# Tuning an antibody against FerE

The starting design is an antibody Fv whose heavy-chain and light-chain loops rest against the strands, loops and helices of FerE, a protein from Gammaproteobacteria.

Starting design: VH: QVQLQESGPGLVKPSETLSLTCTVSGFTDNLLVIHWVRQAPGKGLEWLGVILNDGSVLYNTPFTSRLTISVDTSKNQFSLKLSSVTAADTAVYYCARFLYGVLYHWGQGTLVTVSS VL: EIVLTQSPDFQSVTPKEKVTITCRASQSVLNALHWYQQKPDQSPKLLIKHASTLVSGIPSRFSGSGSGTDFTLTINSLEAEDAATYYCQQDYGIPYTFGQGTKLEIK

Target: MTVYKISLINCMEQTDIECSDDEYIIDAAEKAGVELPYSCRAGACSTCVCLAISGTYDNSDQSFLDDEQISKGYLLACTAYPTSDVTMYTHLEKNLY

Folding the sequences together gives this model.
């Protein structure tokens, strides 16, 4: 188990949390007292969508984003595991459409 | 097709503030993620920071005390201000659009010379 | 910060030759390594993204390979228009960093 730093950028705020490689990012945020938006928490909706600008992650559990959205760097925080330190913008559901 | 165009004064005096704009046109997406990168003459490229078009910004750490990156969403116009400049800040300044996981579209760049 | 070291710094080359440029990262960047071409007085132009994916509109004579710490840009049959400086760049971590550049000139 490796613990990574996840930098979450929302508007004018940057918040760092710790997230292990076997833990979903949204669950780690919740433990750290950071509320990210969600609905289904199962990777079947877009409410928890984020955009990574650095780092890597395993997003294979998601079932909502299409190939184009994935190629643009969108991920679902509710079903993503970090595989490195990650920096991402959050609260981006509006931008998806 | 997407175009980025930097503009600003070519000459800035030491200790003053360098001020640049980047105007983005020709896009169809809601999302604009704009990075600023500079290149000193004959030198490599240096990443300065990134801004999302909602104003969310992240700076390269050495610049946090001097650098301001901002956006006017009504004009899709991005601004960079660098205060207290020295000759070491002489460079070509680029804005670049992050898309598909990479700095995909680049402006033409604008040279700023810091000289008395 | 992740340092990228390119080799060689400079190469004088004959048209139609195969050219190889290397980039070594100070730590693994997985496949988050990109290649740019920069001609005099122009901005960087993206050639290869994610180590090996050729960008649309770039001639097929360009290719990229590698992962982790060791990466290669190859130009299989050099054209006169390929005279430029080439940079690798990583976005695996913040800050983004670039290699020092490799300048190719035509003999």
């Amino acid at each position: 188990m490796t613990v990574y730093k996840i930098s979450l950028i929302n508007c004018m705020e940057q918040t760092d949390i710790e997230c292990s490689d076997d833990e979903y990012i949204i669950d780690a945020a919740e433990k750290a007292g950071v509320e990210l938006p969600y609905s289904c928490r199962a990777g079947a909706c877009s409410t928890c969508v984020c955009l990574a600008i650095s780092g890597t992650y395993d997003n294979s559990d998601q079932s909502f984003l299409d190939d184009e959205q994935i190629s643009k760097g969108y991920l679902l925080a509710c079903t993503a595991y970090p595989t490195s330190d990650v920096t991402m913008y959050t609260h981006l559901e509006k931008n998806l459409y | 097709q997407v175009q980025l165009q930097e503009s600003g004064p070519g000459l800035v005096k030491p200790s003053e503030t360098l001020s640049l704009t980047c105007t983005v046109s020709g896009f169809t997406d809601n999302l604009l993620v704009i990075h600023w990168v500079r290149q000193a003459p004959g030198k490599g490229l240096e990443w300065l920071g990134v801004i999302l078009n909602d104003g969310s910004v992240l700076y390269n750490t050495p610049f946090t005390s001097r650098l301001t990156i901002s956006v006017d969403t009504s004009k899709n116009q991005f601004s960079l201000k660098l205060s207290s400049v020295t000759a070491a800040d002489t460079a070509v300044y680029y804005c670049a659009r992050f898309l598909y996981g990479v700095l995909y579209h680049w402006g033409q760049g604008t040279l700023v010379t810091v000289s008395s | 910060e992740i340092v990228l070291t390119q080799s060689p710094d400079f190469q004088s080359v004959t048209p139609k030759e195969k050219v190889t440029i290397t980039c070594r990262a100070s730590q693994s960047v997985l496949n988050a390594l990109h290649w740019y071409q920069q001609k005099p007085d122009q901005s960087p132009k993206l050639l290869i993204k994610h180590a090996s994916t050729l960008v649309s509109g770039i001639p097929s004579r360009f290719s990229g390979s590698g992962s982790g710490t060791d990466f290669t840009l190859t130009i299989n049959s050099l054209e006169a228009e390929d005279a430029a400086t080439y940079y690798c760049q990583q976005d695996y971590g913040i800050p983004y960093t670039f290699g020092q550049g490799t300048k190719l000139e035509i003999k």

Residues are numbered sequentially along each chain. All structures are computed, and each outcome comes from comparing predicted interfaces, with nothing measured.

Heavy-chain Phe98 and light-chain Tyr96 meet at target Ile53, in a strand, while light-chain Tyr92 lies along the loop at target Gly55 and Thr56. Heavy-chain Asp29 and Tyr100 reach a helical patch bearing target Glu68 and Lys72, and heavy-chain CDR-H2 covers target Ile9, Cys11 and Tyr89.

Each round mutates the running best, initially this design, and only improvements are carried forward.

## Round 1: Heavy-chain Tyr100 to Thr

Problem: What is the expected binding outcome of changing heavy-chain Tyr100 to Thr?

Solution: Probably diminished binding. This CDR-H3 tyrosine hydrogen-bonds to target Glu68 and leans against target Lys72. Threonine only grazes target Ser71 and Lys72, and seems too short to do the same work.

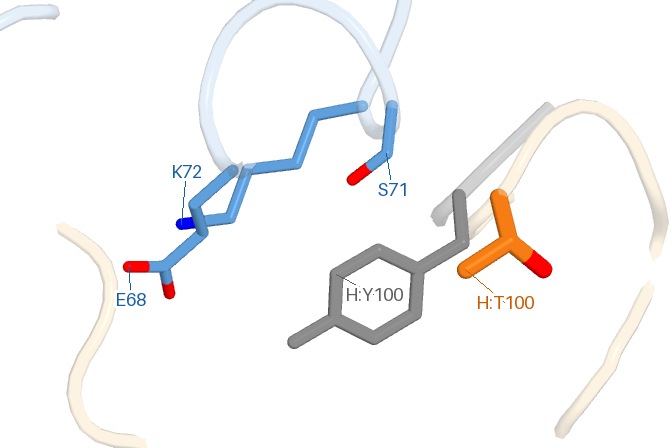
Heavy-chain Tyr100 (gray) to Thr (orange), with target Glu68, Ser71 and Lys72 in blue. Only one of the repeated predictions is pictured each time, with dashes for its possible hydrogen bonds; a bond that most other predictions lack is treated as absent in the text.

## Round 2: Light-chain Gly93 to Ile

Problem: Is light-chain Gly93 to Ile harmful or helpful?

Solution: Neither, the prediction suggests. Both residues merely brush target Ser54 from CDR-L3. Heavy-chain Leu31 gains contact with target Leu51, without evident benefit.

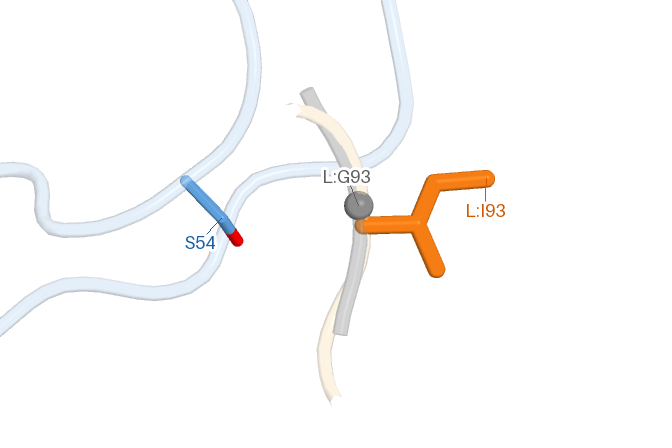
Light-chain Gly93 to Ile, with target Ser54.

## Round 3: Light-chain Ala32 to Leu

Problem: Does light-chain Ala32 to Leu weaken or strengthen the association with FerE?

Solution: It is predicted to strengthen it. Alanine makes no lasting contact from this CDR-L1 position, whereas leucine reaches target Gly55 and Thr56. The longer nonpolar side chain plausibly fills space beside that loop. This variant becomes the running best.

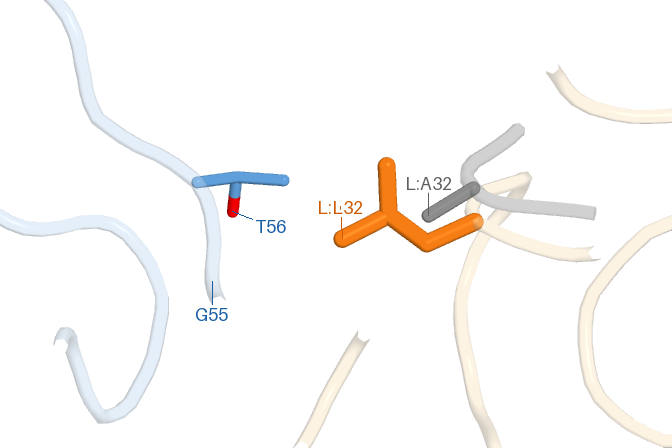
Light-chain Ala32 to Leu, with target Gly55 and Thr56.

## Round 4: Light-chain Leu30 to Ile

Problem: Is light-chain Leu30 to Ile likely to strengthen binding?

Solution: No, the predicted effect is neutral. Both isomers rest against target Thr56 from CDR-L1, so moving the branch point seems to matter little.

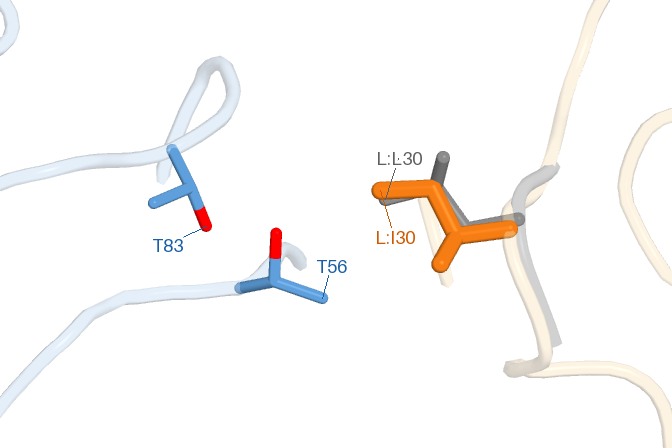
Light-chain Leu30 to Ile, with target Thr56 and Thr83.

## Round 5: Heavy-chain Tyr100 to Arg, light-chain Asp91 to Ser

Problem: What consequence does pairing heavy-chain Tyr100 to Arg with light-chain Asp91 to Ser have for binding?

Solution: Modelled binding becomes weaker. Arginine forms a salt bridge with target Glu68, but target Lys72 loses its packing against both the tyrosine and heavy-chain Leu99. In CDR-L3, serine skims target Ile53 through Gly55, as aspartate does. The lost packing may outweigh the new charge pair, though neither mutation is tested alone.

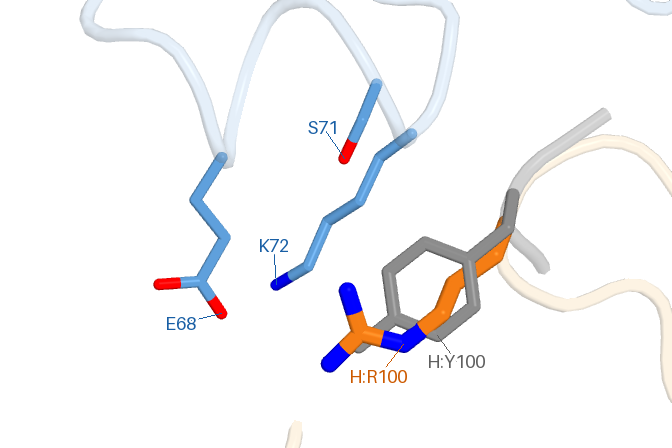
Heavy-chain Tyr100 to Arg, with target Glu68, Ser71 and Lys72.

## Round 6: Heavy-chain Gly101 to Tyr, light-chain Asp91 to Lys

Problem: Does combining heavy-chain Gly101 to Tyr with light-chain Asp91 to Lys damage binding?

Solution: It does; predicted binding suffers greatly. Beforehand, the CDR-H3 glycine lightly touches target Ser71 and Lys72, and the aspartate skims target Ile53 through Gly55. The variant cannot be placed reliably on FerE, so contacts cannot explain the loss or assign it to either mutation.

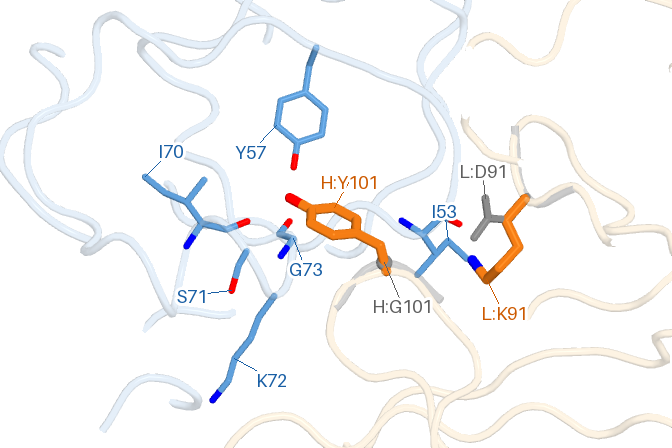
Heavy-chain Gly101 to Tyr and light-chain Asp91 to Lys, laid onto the earlier design's pose, with target Ile53, Tyr57, Ser71 and Lys72.

## Round 7: Heavy-chain Asn30 to Lys

Problem: What binding outcome is expected from heavy-chain Asn30 to Lys?

Solution: Probably unchanged binding. Either CDR-H1 residue hydrogen-bonds to the backbone of target Tyr97. Packing shifts from target Asn95 to Tyr97, apparently an even trade.

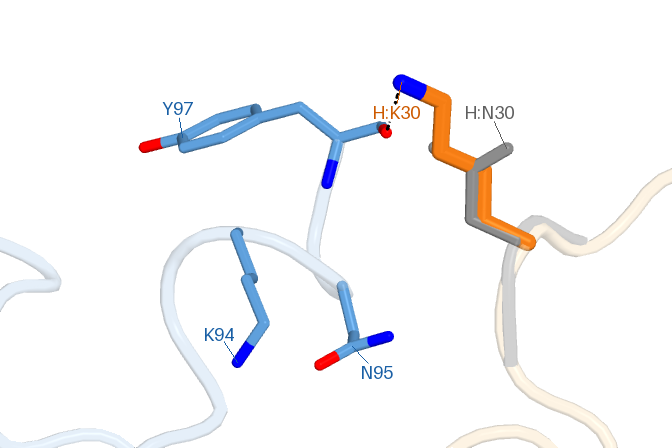
Heavy-chain Asn30 to Lys, with target Lys94, Asn95 and Tyr97.

## Round 8: Light-chain Leu30 to Ser

Problem: Is light-chain Leu30 to Ser harmful or helpful?

Solution: Helpful, according to the prediction. Serine gives up most of leucine's contact with target Thr56, but light-chain Tyr92 settles against that threonine. Light-chain Asp91 gains a backbone hydrogen bond with target Gly55, and heavy-chain Tyr100 adds packing against target Glu68. A residue smaller than leucine or isoleucine may let these loops seat more closely. This variant becomes the running best.

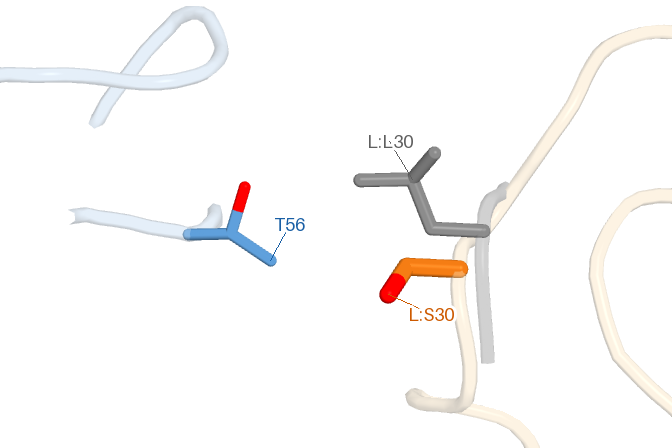
Light-chain Leu30 to Ser, with target Thr56.

## Round 9: Heavy-chain Asp54 to Ile

Problem: Does heavy-chain Asp54 to Ile weaken or strengthen the association?

Solution: It is predicted to do neither. In CDR-H2, isoleucine presses against target Cys11, which aspartate hardly reaches. Heavy-chain Asn30 and Leu31 gain packing with target Tyr97 and Leu92, respectively, but heavy-chain Ser56 loses its backbone hydrogen bond to target Tyr89. Gains and loss may cancel.

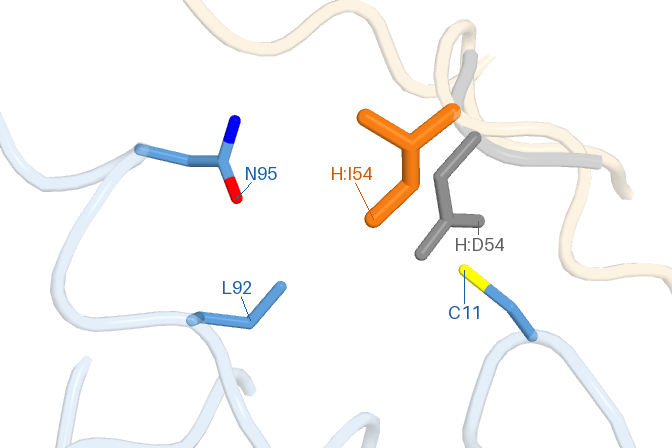
Heavy-chain Asp54 to Ile, with target Cys11, Leu92 and Asn95.

## Round 10: Heavy-chain Val57 to Leu

Problem: Is heavy-chain Val57 to Leu likely to strengthen binding?

Solution: No, it is expected to weaken it. This CDR-H2 position exchanges a hydrogen bond from its backbone to target Gln14 for contact with target Met12. Heavy-chain Ser56 gains packing with target Cys11, while heavy-chain Asn30 loses it with target Asn95. The longer side chain may shift the loop at the hydrogen bond's expense.

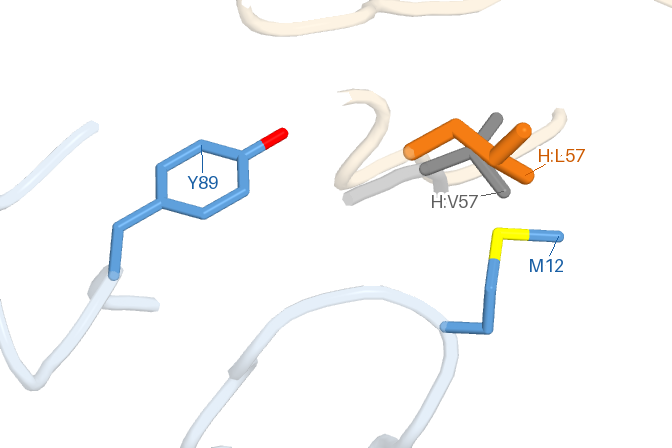
Heavy-chain Val57 to Leu, with target Met12 and Tyr89.

## Round 11: Light-chain Tyr96 to Val

Problem: What consequence does light-chain Tyr96 to Val have for binding?

Solution: Computed binding becomes much weaker. The CDR-L3 tyrosine hydrogen-bonds to the backbone of target Ile53. Valine, short and lacking a hydroxyl, makes no consistent contact. Heavy-chain Tyr100 also loses its packing with target Glu68, suggesting that the light-chain tyrosine steadies the wider interface.

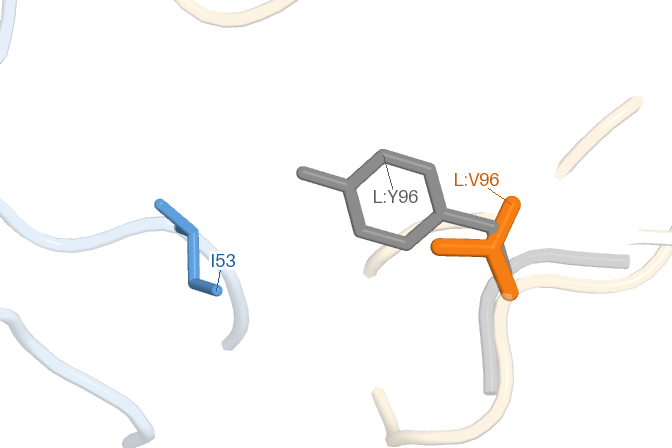
Light-chain Tyr96 to Val, with target Ile53.

## Round 12: Heavy-chain Gly101 to Arg, light-chain Asp91 to Asn

Problem: Does combining heavy-chain Gly101 to Arg with light-chain Asp91 to Asn damage binding?

Solution: It doesn't; predicted binding improves. Where glycine only brushes FerE, arginine lies against target Tyr57, Lys72 and Gly73 and hydrogen-bonds to the backbone of target Gly55. Asparagine keeps aspartate's backbone hydrogen bond with that same residue. Arginine's long stem and polar tip seem suited to spanning this surface, but removing aspartate's charge may also matter, so the credit belongs to the pair. Both enter the running best.

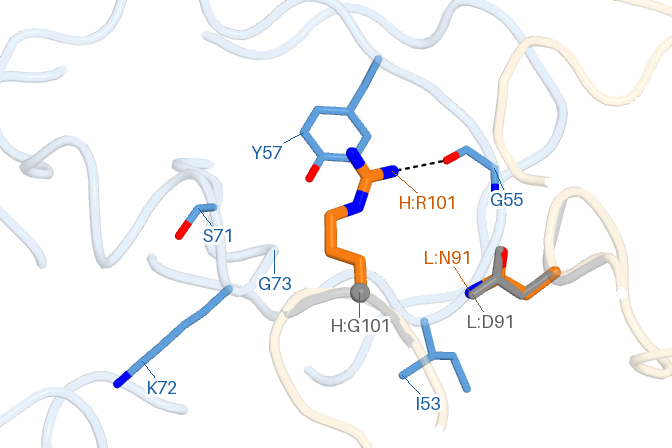
Heavy-chain Gly101 to Arg and light-chain Asp91 to Asn, with target Gly55, Tyr57, Lys72 and Gly73.

## Round 13: Heavy-chain Leu31 to Ile

Problem: What is the expected binding outcome of heavy-chain Leu31 to Ile?

Solution: Probably little change. Both CDR-H1 residues sit against target Tyr74 and Asn95. Isoleucine also reaches target Leu92, and the backbone of heavy-chain Leu52 gains a hydrogen bond to target Tyr89. The contacts do not explain why these additions bring no advantage.

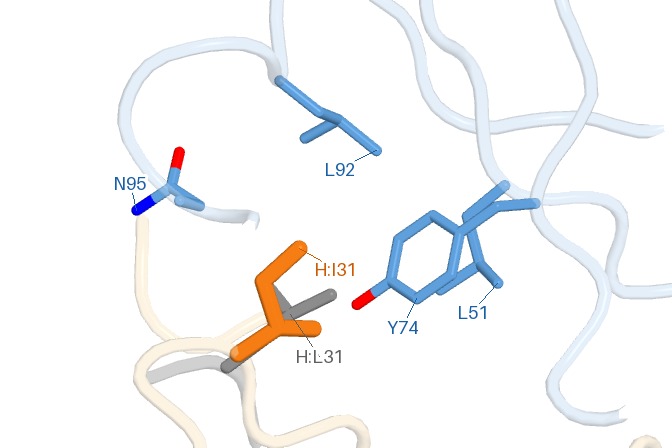
Heavy-chain Leu31 to Ile, with target Tyr74, Leu92 and Asn95.

## Round 14: Heavy-chain Phe98 to Tyr

Problem: Is heavy-chain Phe98 to Tyr harmful or helpful?

Solution: Neither, as modelled. Either ring covers target Ile53 from CDR-H3. The added hydroxyl hydrogen-bonds to the backbone of target Ala52, perhaps just repaying the cost of leaving water.

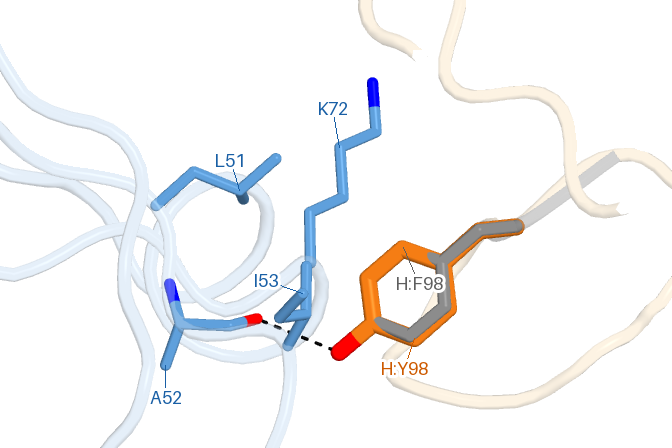
Heavy-chain Phe98 to Tyr, with target Ala52 and Ile53.

## Round 15: Light-chain Tyr92 to Leu

Problem: Does light-chain Tyr92 to Leu weaken or strengthen the association?

Solution: It does neither in the prediction. Packing at this CDR-L3 position moves from target Thr56 and Ser84 to target Gly55. The backbone hydrogen bond with that glycine survives and may matter more than the ring.

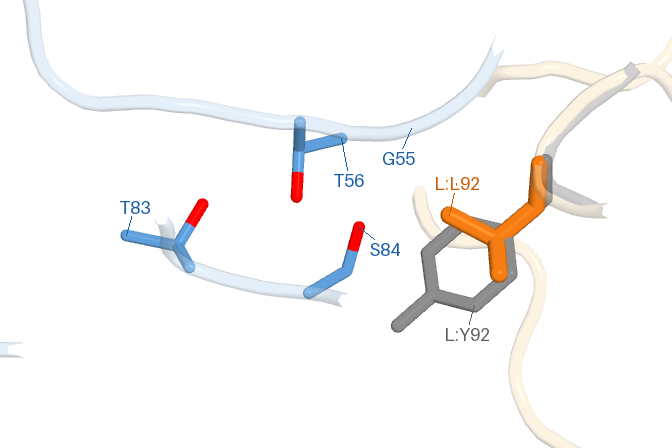
Light-chain Tyr92 to Leu, with target Gly55, Thr56 and Ser84.

## Round 16: Heavy-chain Asp29 to Gln

Problem: Is heavy-chain Asp29 to Gln likely to strengthen binding?

Solution: No, it is predicted to be about neutral. The salt bridge from CDR-H1 to target Lys72 gives way to a glancing contact, suggesting that this charge pair contributes little.

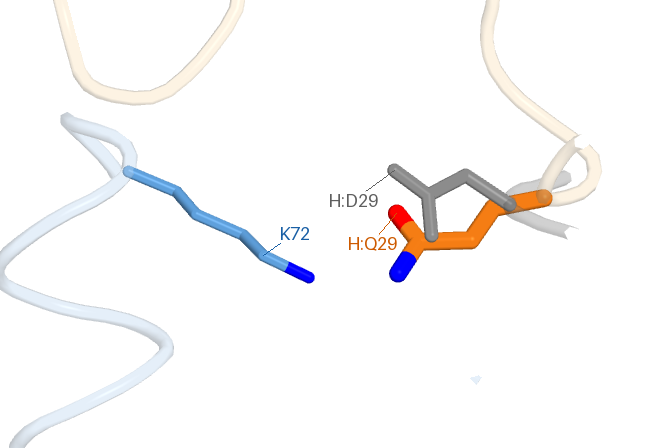
Heavy-chain Asp29 to Gln, with target Lys72.

## What FerE wants from a binder

The best design overall is the round 12 variant, predicted to bind far better than the start. It carries light-chain Leu30 to Ser, Ala32 to Leu and Asp91 to Asn, plus heavy-chain Gly101 to Arg.

Final design: VH: QVQLQESGPGLVKPSETLSLTCTVSGFTDNLLVIHWVRQAPGKGLEWLGVILNDGSVLYNTPFTSRLTISVDTSKNQFSLKLSSVTAADTAVYYCARFLYRVLYHWGQGTLVTVSS VL: EIVLTQSPDFQSVTPKEKVTITCRASQSVSNLLHWYQQKPDQSPKLLIKHASTLVSGIPSRFSGSGSGTDFTLTINSLEAEDAATYYCQQNYGIPYTFGQGTKLEIK

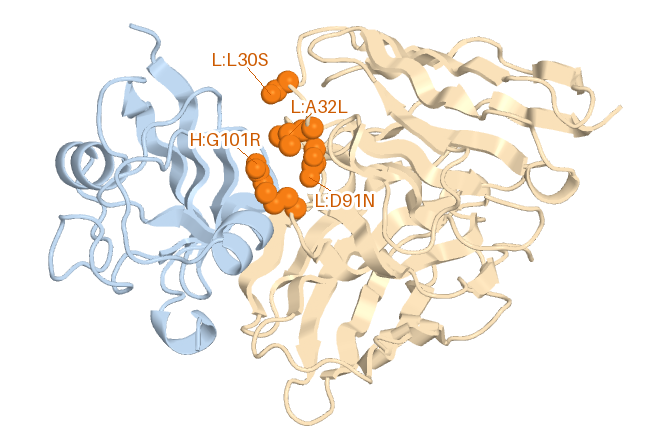
The final complex, with FerE pale blue, the antibody pale orange and side chains that differ from the start as orange spheres.

The predictions favor tyrosines at light-chain 96, reaching the backbone of target Ile53, and at heavy-chain 100, spanning target Glu68 and Lys72. Around target Gly55 and Thr56, they favor a nonpolar leucine at light-chain 32, a small serine at light-chain 30, and heavy-chain Arg101 paired with light-chain Asn91. Hydrogen bonds to FerE's backbone recur across this interface.

They tolerate either aromatic ring tried at heavy-chain 98, along with the substitutions at heavy-chain 29, 30, 31 and 54 and light-chain 92 and 93. They disfavor shortening either key tyrosine, lengthening heavy-chain Val57 to leucine, and pairing heavy-chain Arg100 with light-chain Ser91 or heavy-chain Tyr101 with light-chain Lys91.